# Substitutions in a minibinder against a VRR-NUC domain protein

The target was a VRR-NUC domain-containing protein from Bacteroidota: MKSLEGKLQTECFKWFRYAYPKYKKLFYAIPNGGSRNKIEAKNLKLQGVVPGVSDTCLAVPRNGYHGLYIEFKYGKNDLSDDQEEFLDEVKKQGYATAVVWTFDEFEKVITEYLK

The starting design was a 67-residue minibinder: MKSEDEKLDEKIEKLLEALKKLGASRRAIRAILFRGADIEEKTGNEERAFREAIYMLEEFLRREEEQ

Predicted starting complex, target first:
Amino acid sequence: MKSLEGKLQTECFKWFRYAYPKYKKLFYAIPNGGSRNKIEAKNLKLQGVVPGVSDTCLAVPRNGYHGLYIEFKYGKNDLSDDQEEFLDEVKKQGYATAVVWTFDEFEKVITEYLK
Amino acid sequence: MKSEDEKLDEKIEKLLEALKKLGASRRAIRAILFRGADIEEKTGNEERAFREAIYMLEEFLRREEEQ
Repeated sequence: MKSLEGKLQTECFKWFRYAYPKYKKLFYAIPNGGSRNKIEAKNLKLQGVVPGVSDTCLAVPRNGYHGLYIEFKYGKNDLSDDQEEFLDEVKKQGYATAVVWTFDEFEKVITEYLK
Repeated sequence: MKSEDEKLDEKIEKLLEALKKLGASRRAIRAILFRGADIEEKTGNEERAFREAIYMLEEFLRREEEQ
């Protein structure tokens, strides 16, 4: 799938791998299903896919946080209820979170978090 | 003992830190990093792409130091 959010995510990963190569194995995408049919969707849910889990995680603790979850959005799109709930839950567990609509926002979030 | 990959990673990190300390353009650094990623995508060779990115960063650093 080549959604506009997916293109943004790809661009951000390309940059990240060269800007922070020592963390390239610690910044990863979380597959959230994107099911094509009911059987595949049911199997993914049984395998532990949770609605609203953020698109990516940086598994590097910093500034008292256990890590950073990042959700990618594009244009006028905003968090779904499931996505908002997930971010609230991980904040309670001591994770940092961010929602980004552009590469510039992503770069700023990462740069400030890893400072 | 460090792997070759770890040596390349450390070299990029040090080059980026040096450029940042000199106040080098963030846009120019970004362009170099994306060019490295483009080389990797086109060649399928991560190590070569990292070496090319390092070369470009070294050239940029040299120019910044001459100013």

The target site comprised helical residues Glu11, Lys14, Trp15, Arg17, Tyr18, Ala19, Lys24, Phe103, Asp104 and Glu107, and loop residues Tyr20, Pro21 and Lys22. Three binder helices contacted it. All structures and outcomes here were computed from predicted interfaces, not measured. Each variant was built on the current lead, initially the starting design, and compared with it.

## 1. A49Y

Binder Ala49, in helix 3, only grazed target Tyr18. With tyrosine there, the modelled interaction became much weaker. The variant could not be placed reliably on the target, perhaps because the large ring had no room beside Tyr18.

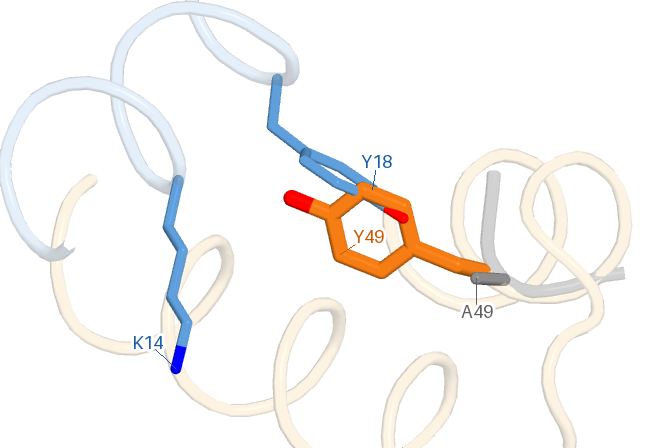
A49Y overlaid on the earlier design's pose near target Lys14 and Tyr18, with the old side chain gray, the new one orange and target residues blue. In every panel, a dashed line is a polar contact in that particular model; some don't hold up in repeat predictions, and the text doesn't count them.

## 2. A37Y

Binder Ala37, in helix 2, lay against target Lys14 and Tyr18. The tyrosine variant was far inferior by the score. Its binding position was uncertain; a ring probably could not fit where a methyl group had sat.

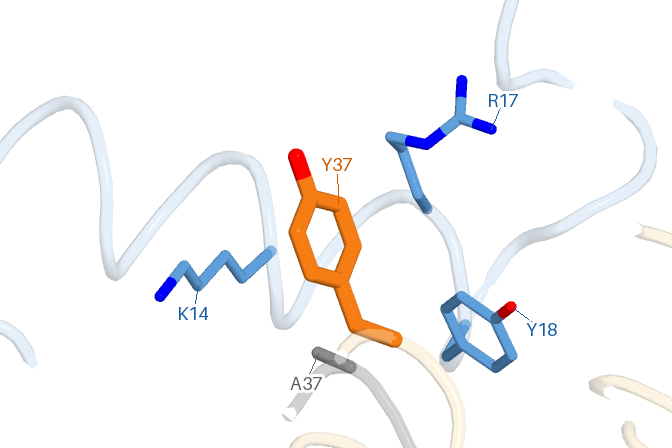
A37Y with target Lys14, Arg17 and Tyr18.

## 3. A37R

Arginine next replaced the same binder alanine beside target Lys14 and Tyr18. The predicted interaction weakened sharply, and no dependable arrangement emerged. Although flexible, arginine is still large, and its positive charge near Lys14 may have compounded the crowding.

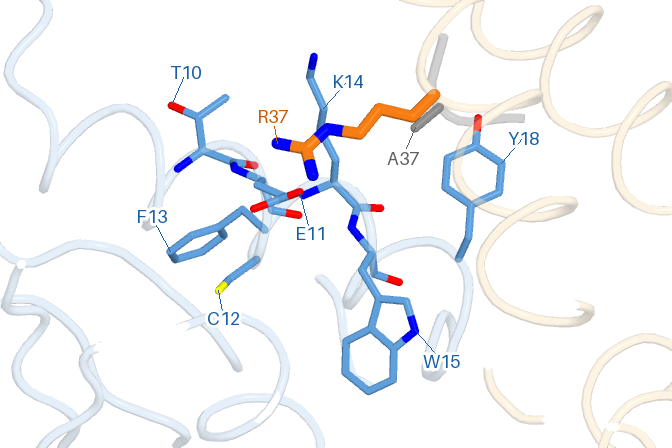
A37R overlaid on the earlier design's pose, with target residues including Glu11, Lys14, Trp15 and Tyr18.

## 4. F34Y

Binder Phe34, in helix 2, contacted target Glu11, Trp15 and Phe103. Adding a hydroxyl to its ring weakened the modelled interaction. Tyr34 kept Glu11 and Trp15 but lost Phe103, and the salt bridge from binder Asp9 to target Lys24 disappeared. The polar hydroxyl may have suited this largely aromatic patch poorly and shifted the binder.

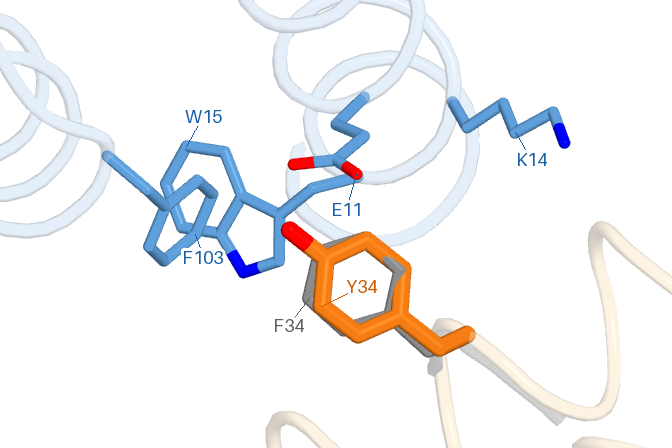
F34Y with target Glu11, Lys14, Trp15 and Phe103.

## 5. E13I

Binder Glu13, in helix 1, rested against target Lys22. The isoleucine variant was inferior by the score. Ile13 touched target Pro21 instead, a nonpolar contact that apparently did not make up for removing a negative charge near the lysine.

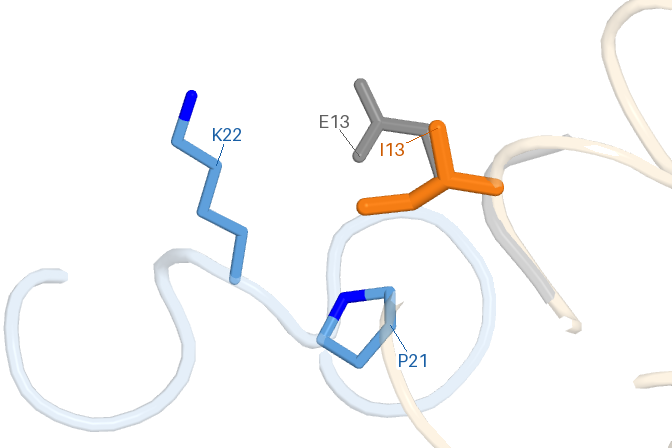
E13I with target Pro21 and Lys22.

## 6. A49G

Glycine removed the methyl group of binder Ala49, which had brushed target Tyr18. The modelled interaction grew stronger, and this variant became the current lead. Gly49 remained in marginal contact with Tyr18, so the contacts did not explain the gain. Together with A49Y, it suggested that less bulk here let helix 3 settle more comfortably.

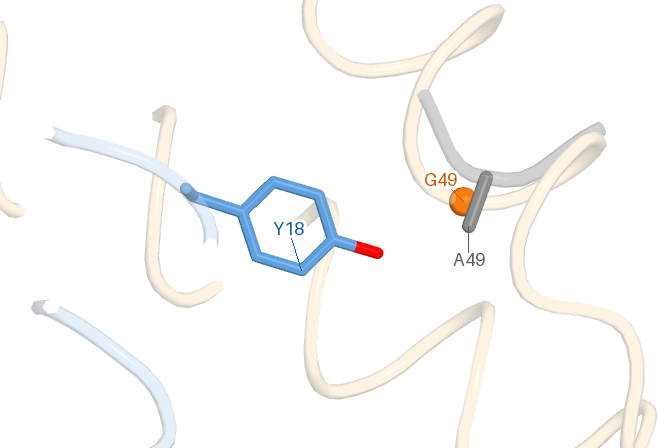
A49G with target Tyr18.

## 7. E40R

Binder Glu40, in helix 2, formed a salt bridge with target Arg17 and a hydrogen bond with Tyr18. Reversing its charge made the predicted interaction far weaker. The complex had no trustworthy geometry, plausibly because two arginines now faced each other and the hydrogen-bond acceptor was gone.

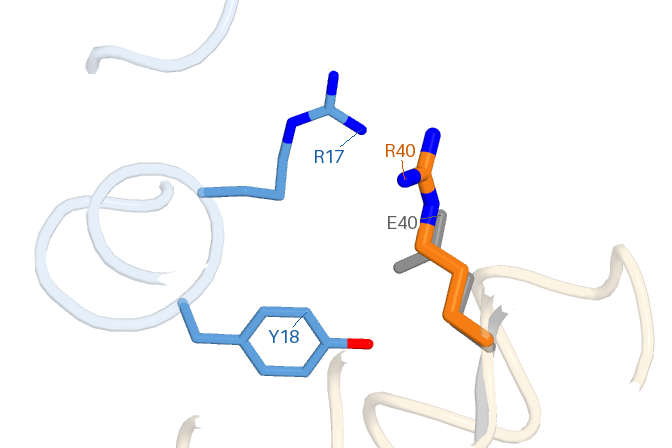
E40R with target Arg17 and Tyr18.

## 8. E46T

Binder Glu46, in helix 3, made salt bridges with target Arg17 and Lys24. Threonine left the score about level, and the current lead stayed. Thr46 lost both bridges and only skimmed target Arg17 and Tyr18. Those ion pairs may have contributed little, as is common when water competes for the charges.

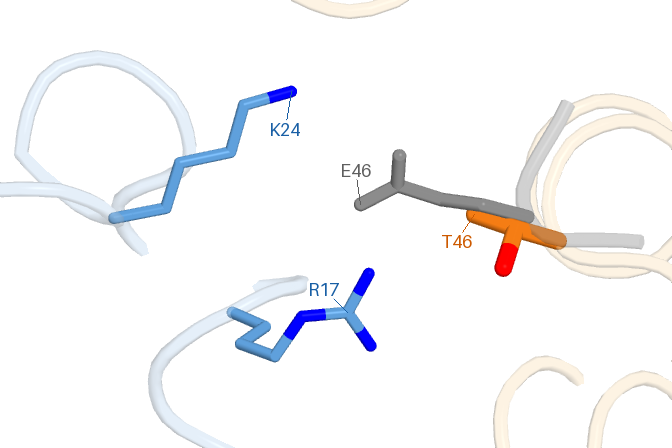
E46T with target Arg17 and Lys24.

## 9. A37P

Proline took the place of binder Ala37, against target Lys14 and Tyr18. By the score, this variant was greatly inferior. Its placement was unreliable too. Proline lacks a backbone amide hydrogen and may have distorted helix 2, besides adding bulk at a tight spot.

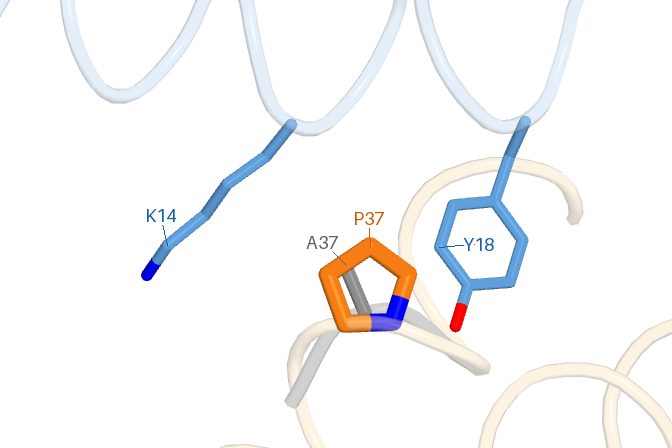
A37P overlaid on the earlier design's pose, with target Lys14 and Tyr18.

## 10. D9I

Binder Asp9, in helix 1, touched target Pro21 and formed a salt bridge with Lys24. Isoleucine strengthened the modelled interaction, and the variant, which retained A49G, became the current lead. Ile9 contacted both Pro21 and Lys22, while binder Asp5 took over the bridge to Lys24. The branched side chain seemed to fit the proline ring and the lysine's hydrocarbon stem, with no net loss of charge pairing.

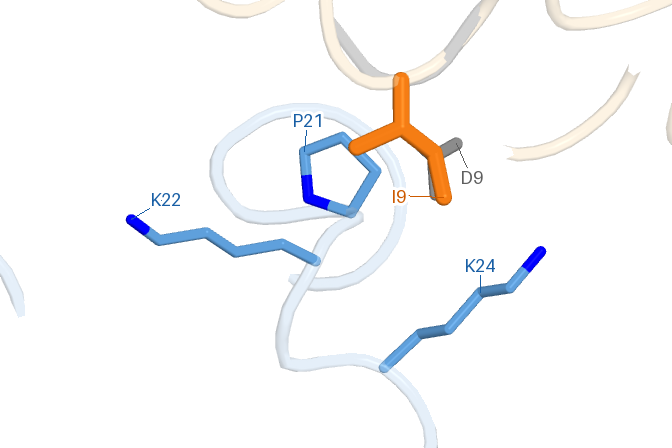
D9I with target Pro21, Lys22 and Lys24.

## 11. L33Y

Binder Leu33, in helix 2, nestled against target Trp15, Tyr18 and Ala19. The predicted interaction was much weaker with tyrosine. Tyr33 lost Trp15, while in helix 1 binder Glu13 lost target Lys22 and binder Leu16 lost target Ala19. The longer, rigid side chain probably fitted poorly and nudged that helix away.

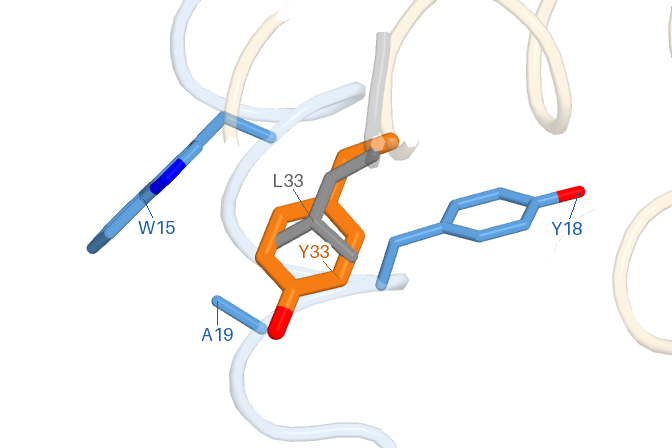
L33Y with target Trp15, Tyr18 and Ala19.

## 12. E13W

Tryptophan replaced binder Glu13, the neighbor of target Lys22. The score placed this variant below the current lead. Trp13 kept Lys22 and also reached target Tyr20, so broader contact was not enough. As with isoleucine, losing the negative charge may have mattered, although Glu13 had made no salt bridge.

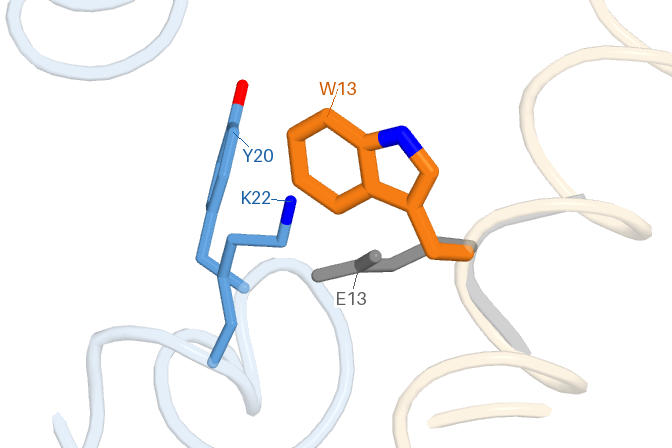
E13W with target Tyr20 and Lys22.

## 13. G36A

Binder Gly36, in helix 2, hydrogen-bonded through its backbone to target Tyr18. With alanine, the modelled interaction was essentially unchanged, and the substitution was not kept. Ala36 leaned on Tyr18 in place of the hydrogen bond, perhaps an even exchange.

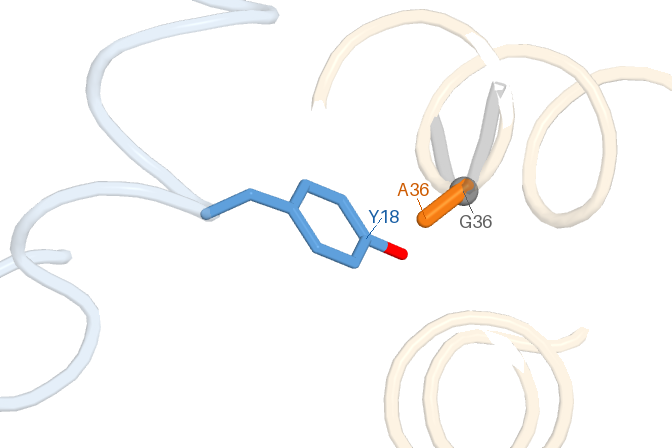
G36A with target Tyr18.

## 14. E17K

Binder Glu17, in helix 1, had no persistent contact with the target. The lysine variant scored about the same and was not carried forward. The new side chain also made no lasting contact, which probably explained why the charge reversal mattered so little.

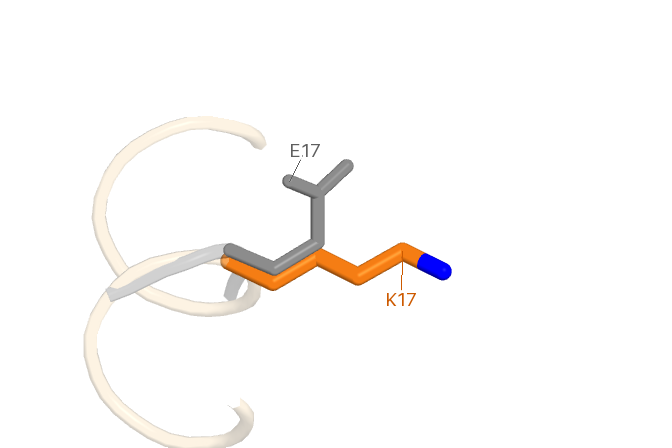
E17K, with no target residue close enough to be drawn.

## 15. R30V

Binder Arg30, in helix 2, lay against target Phe103 and formed salt bridges with Asp104 and Glu107. Valine made no appreciable difference to the predicted interaction, so arginine stayed. Val30 gave up both bridges but contacted target Trp15 as well as Phe103. Elsewhere, binder Asp5 lost its bridge to target Lys24, and binder Ile12 lost target Pro21. The new nonpolar contact may have offset these losses.

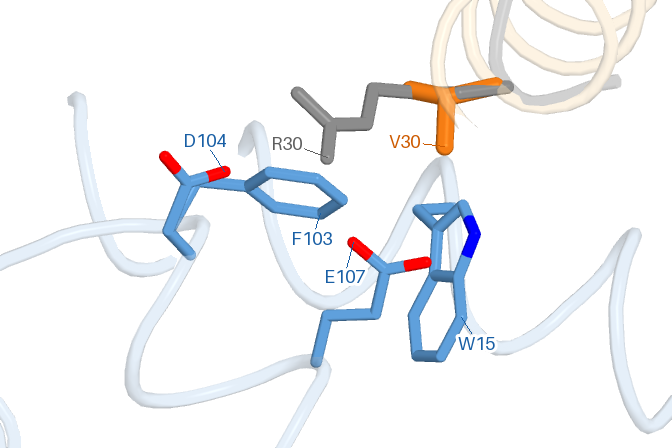
R30V with target Trp15, Phe103, Asp104 and Glu107.

## 16. F34L

In the current lead, binder Phe34 touched target Glu11, Lys14, Trp15 and Phe103. The leucine variant was comparable by the score and was not adopted. Leu34 kept all but Phe103. Since tyrosine had also lost Phe103, its poorer result more likely reflected the hydroxyl's polarity or bulk than that missing contact.

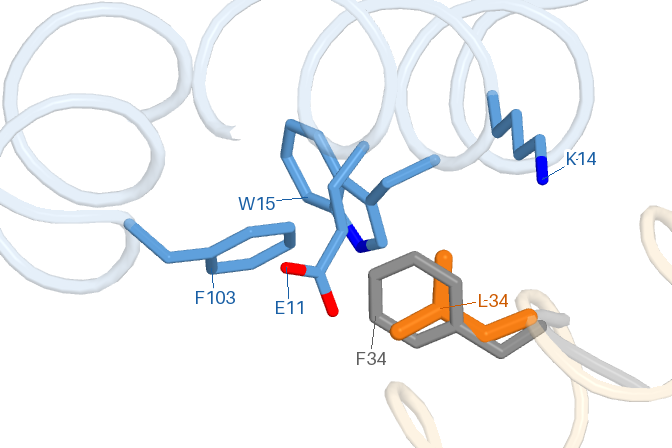
F34L with target Glu11, Lys14, Trp15 and Phe103.

## 17. I9L

Binder Ile9, against target Pro21 and Lys22, was changed to its isomer leucine. The modelled interaction weakened, and isoleucine was retained. Leu9 touched only Pro21, and the bridge from binder Asp5 to target Lys24 was lost. The two side chains are similarly hydrophobic, so the position of the branch appeared to matter.

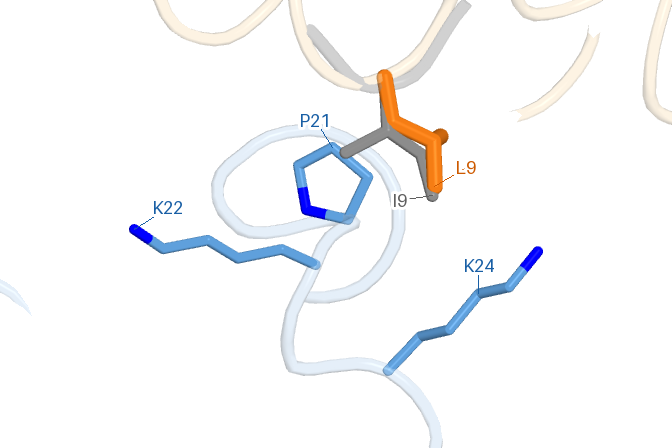
I9L with target Pro21, Lys22 and Lys24.

## The final design and what the target favors

The best design carried A49G and D9I and was far superior to the start by the score, with a confidently predicted interface: MKSEDEKLIEKIEKLLEALKKLGASRRAIRAILFRGADIEEKTGNEERGFREAIYMLEEFLRREEEQ

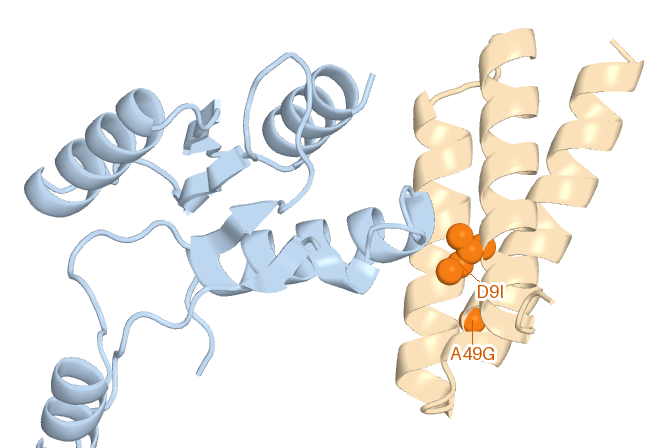
The final complex, with the target pale blue, the binder pale orange and side chains that differ from the start as orange spheres.

The predictions favored a close fit around target Tyr18, which met binder positions 33, 36, 37, 40, 50 and 53. They preferred alanine at binder position 37 and glycine at 49, and accepted glycine or alanine at 36. Beside target Trp15, they favored nonpolar side chains: leucine at binder position 33, and phenylalanine or leucine at 34.

Along the target's Pro21–Lys22 loop, the preferred binder residues were isoleucine at 9 and glutamate at 13. Binder Glu40, facing target Arg17 and Tyr18, was best left acidic, though only arginine was tried in its place. The salt bridges of binder Arg30 and Glu46 were each replaceable. Binder Asp38 and Glu41 paired with target Lys14 in the final model but went untested.

The predictions argued against tyrosine at binder positions 33, 34, 37 and 49, arginine at 37 or 40, proline at 37, leucine at 9, and large hydrophobic residues at 13.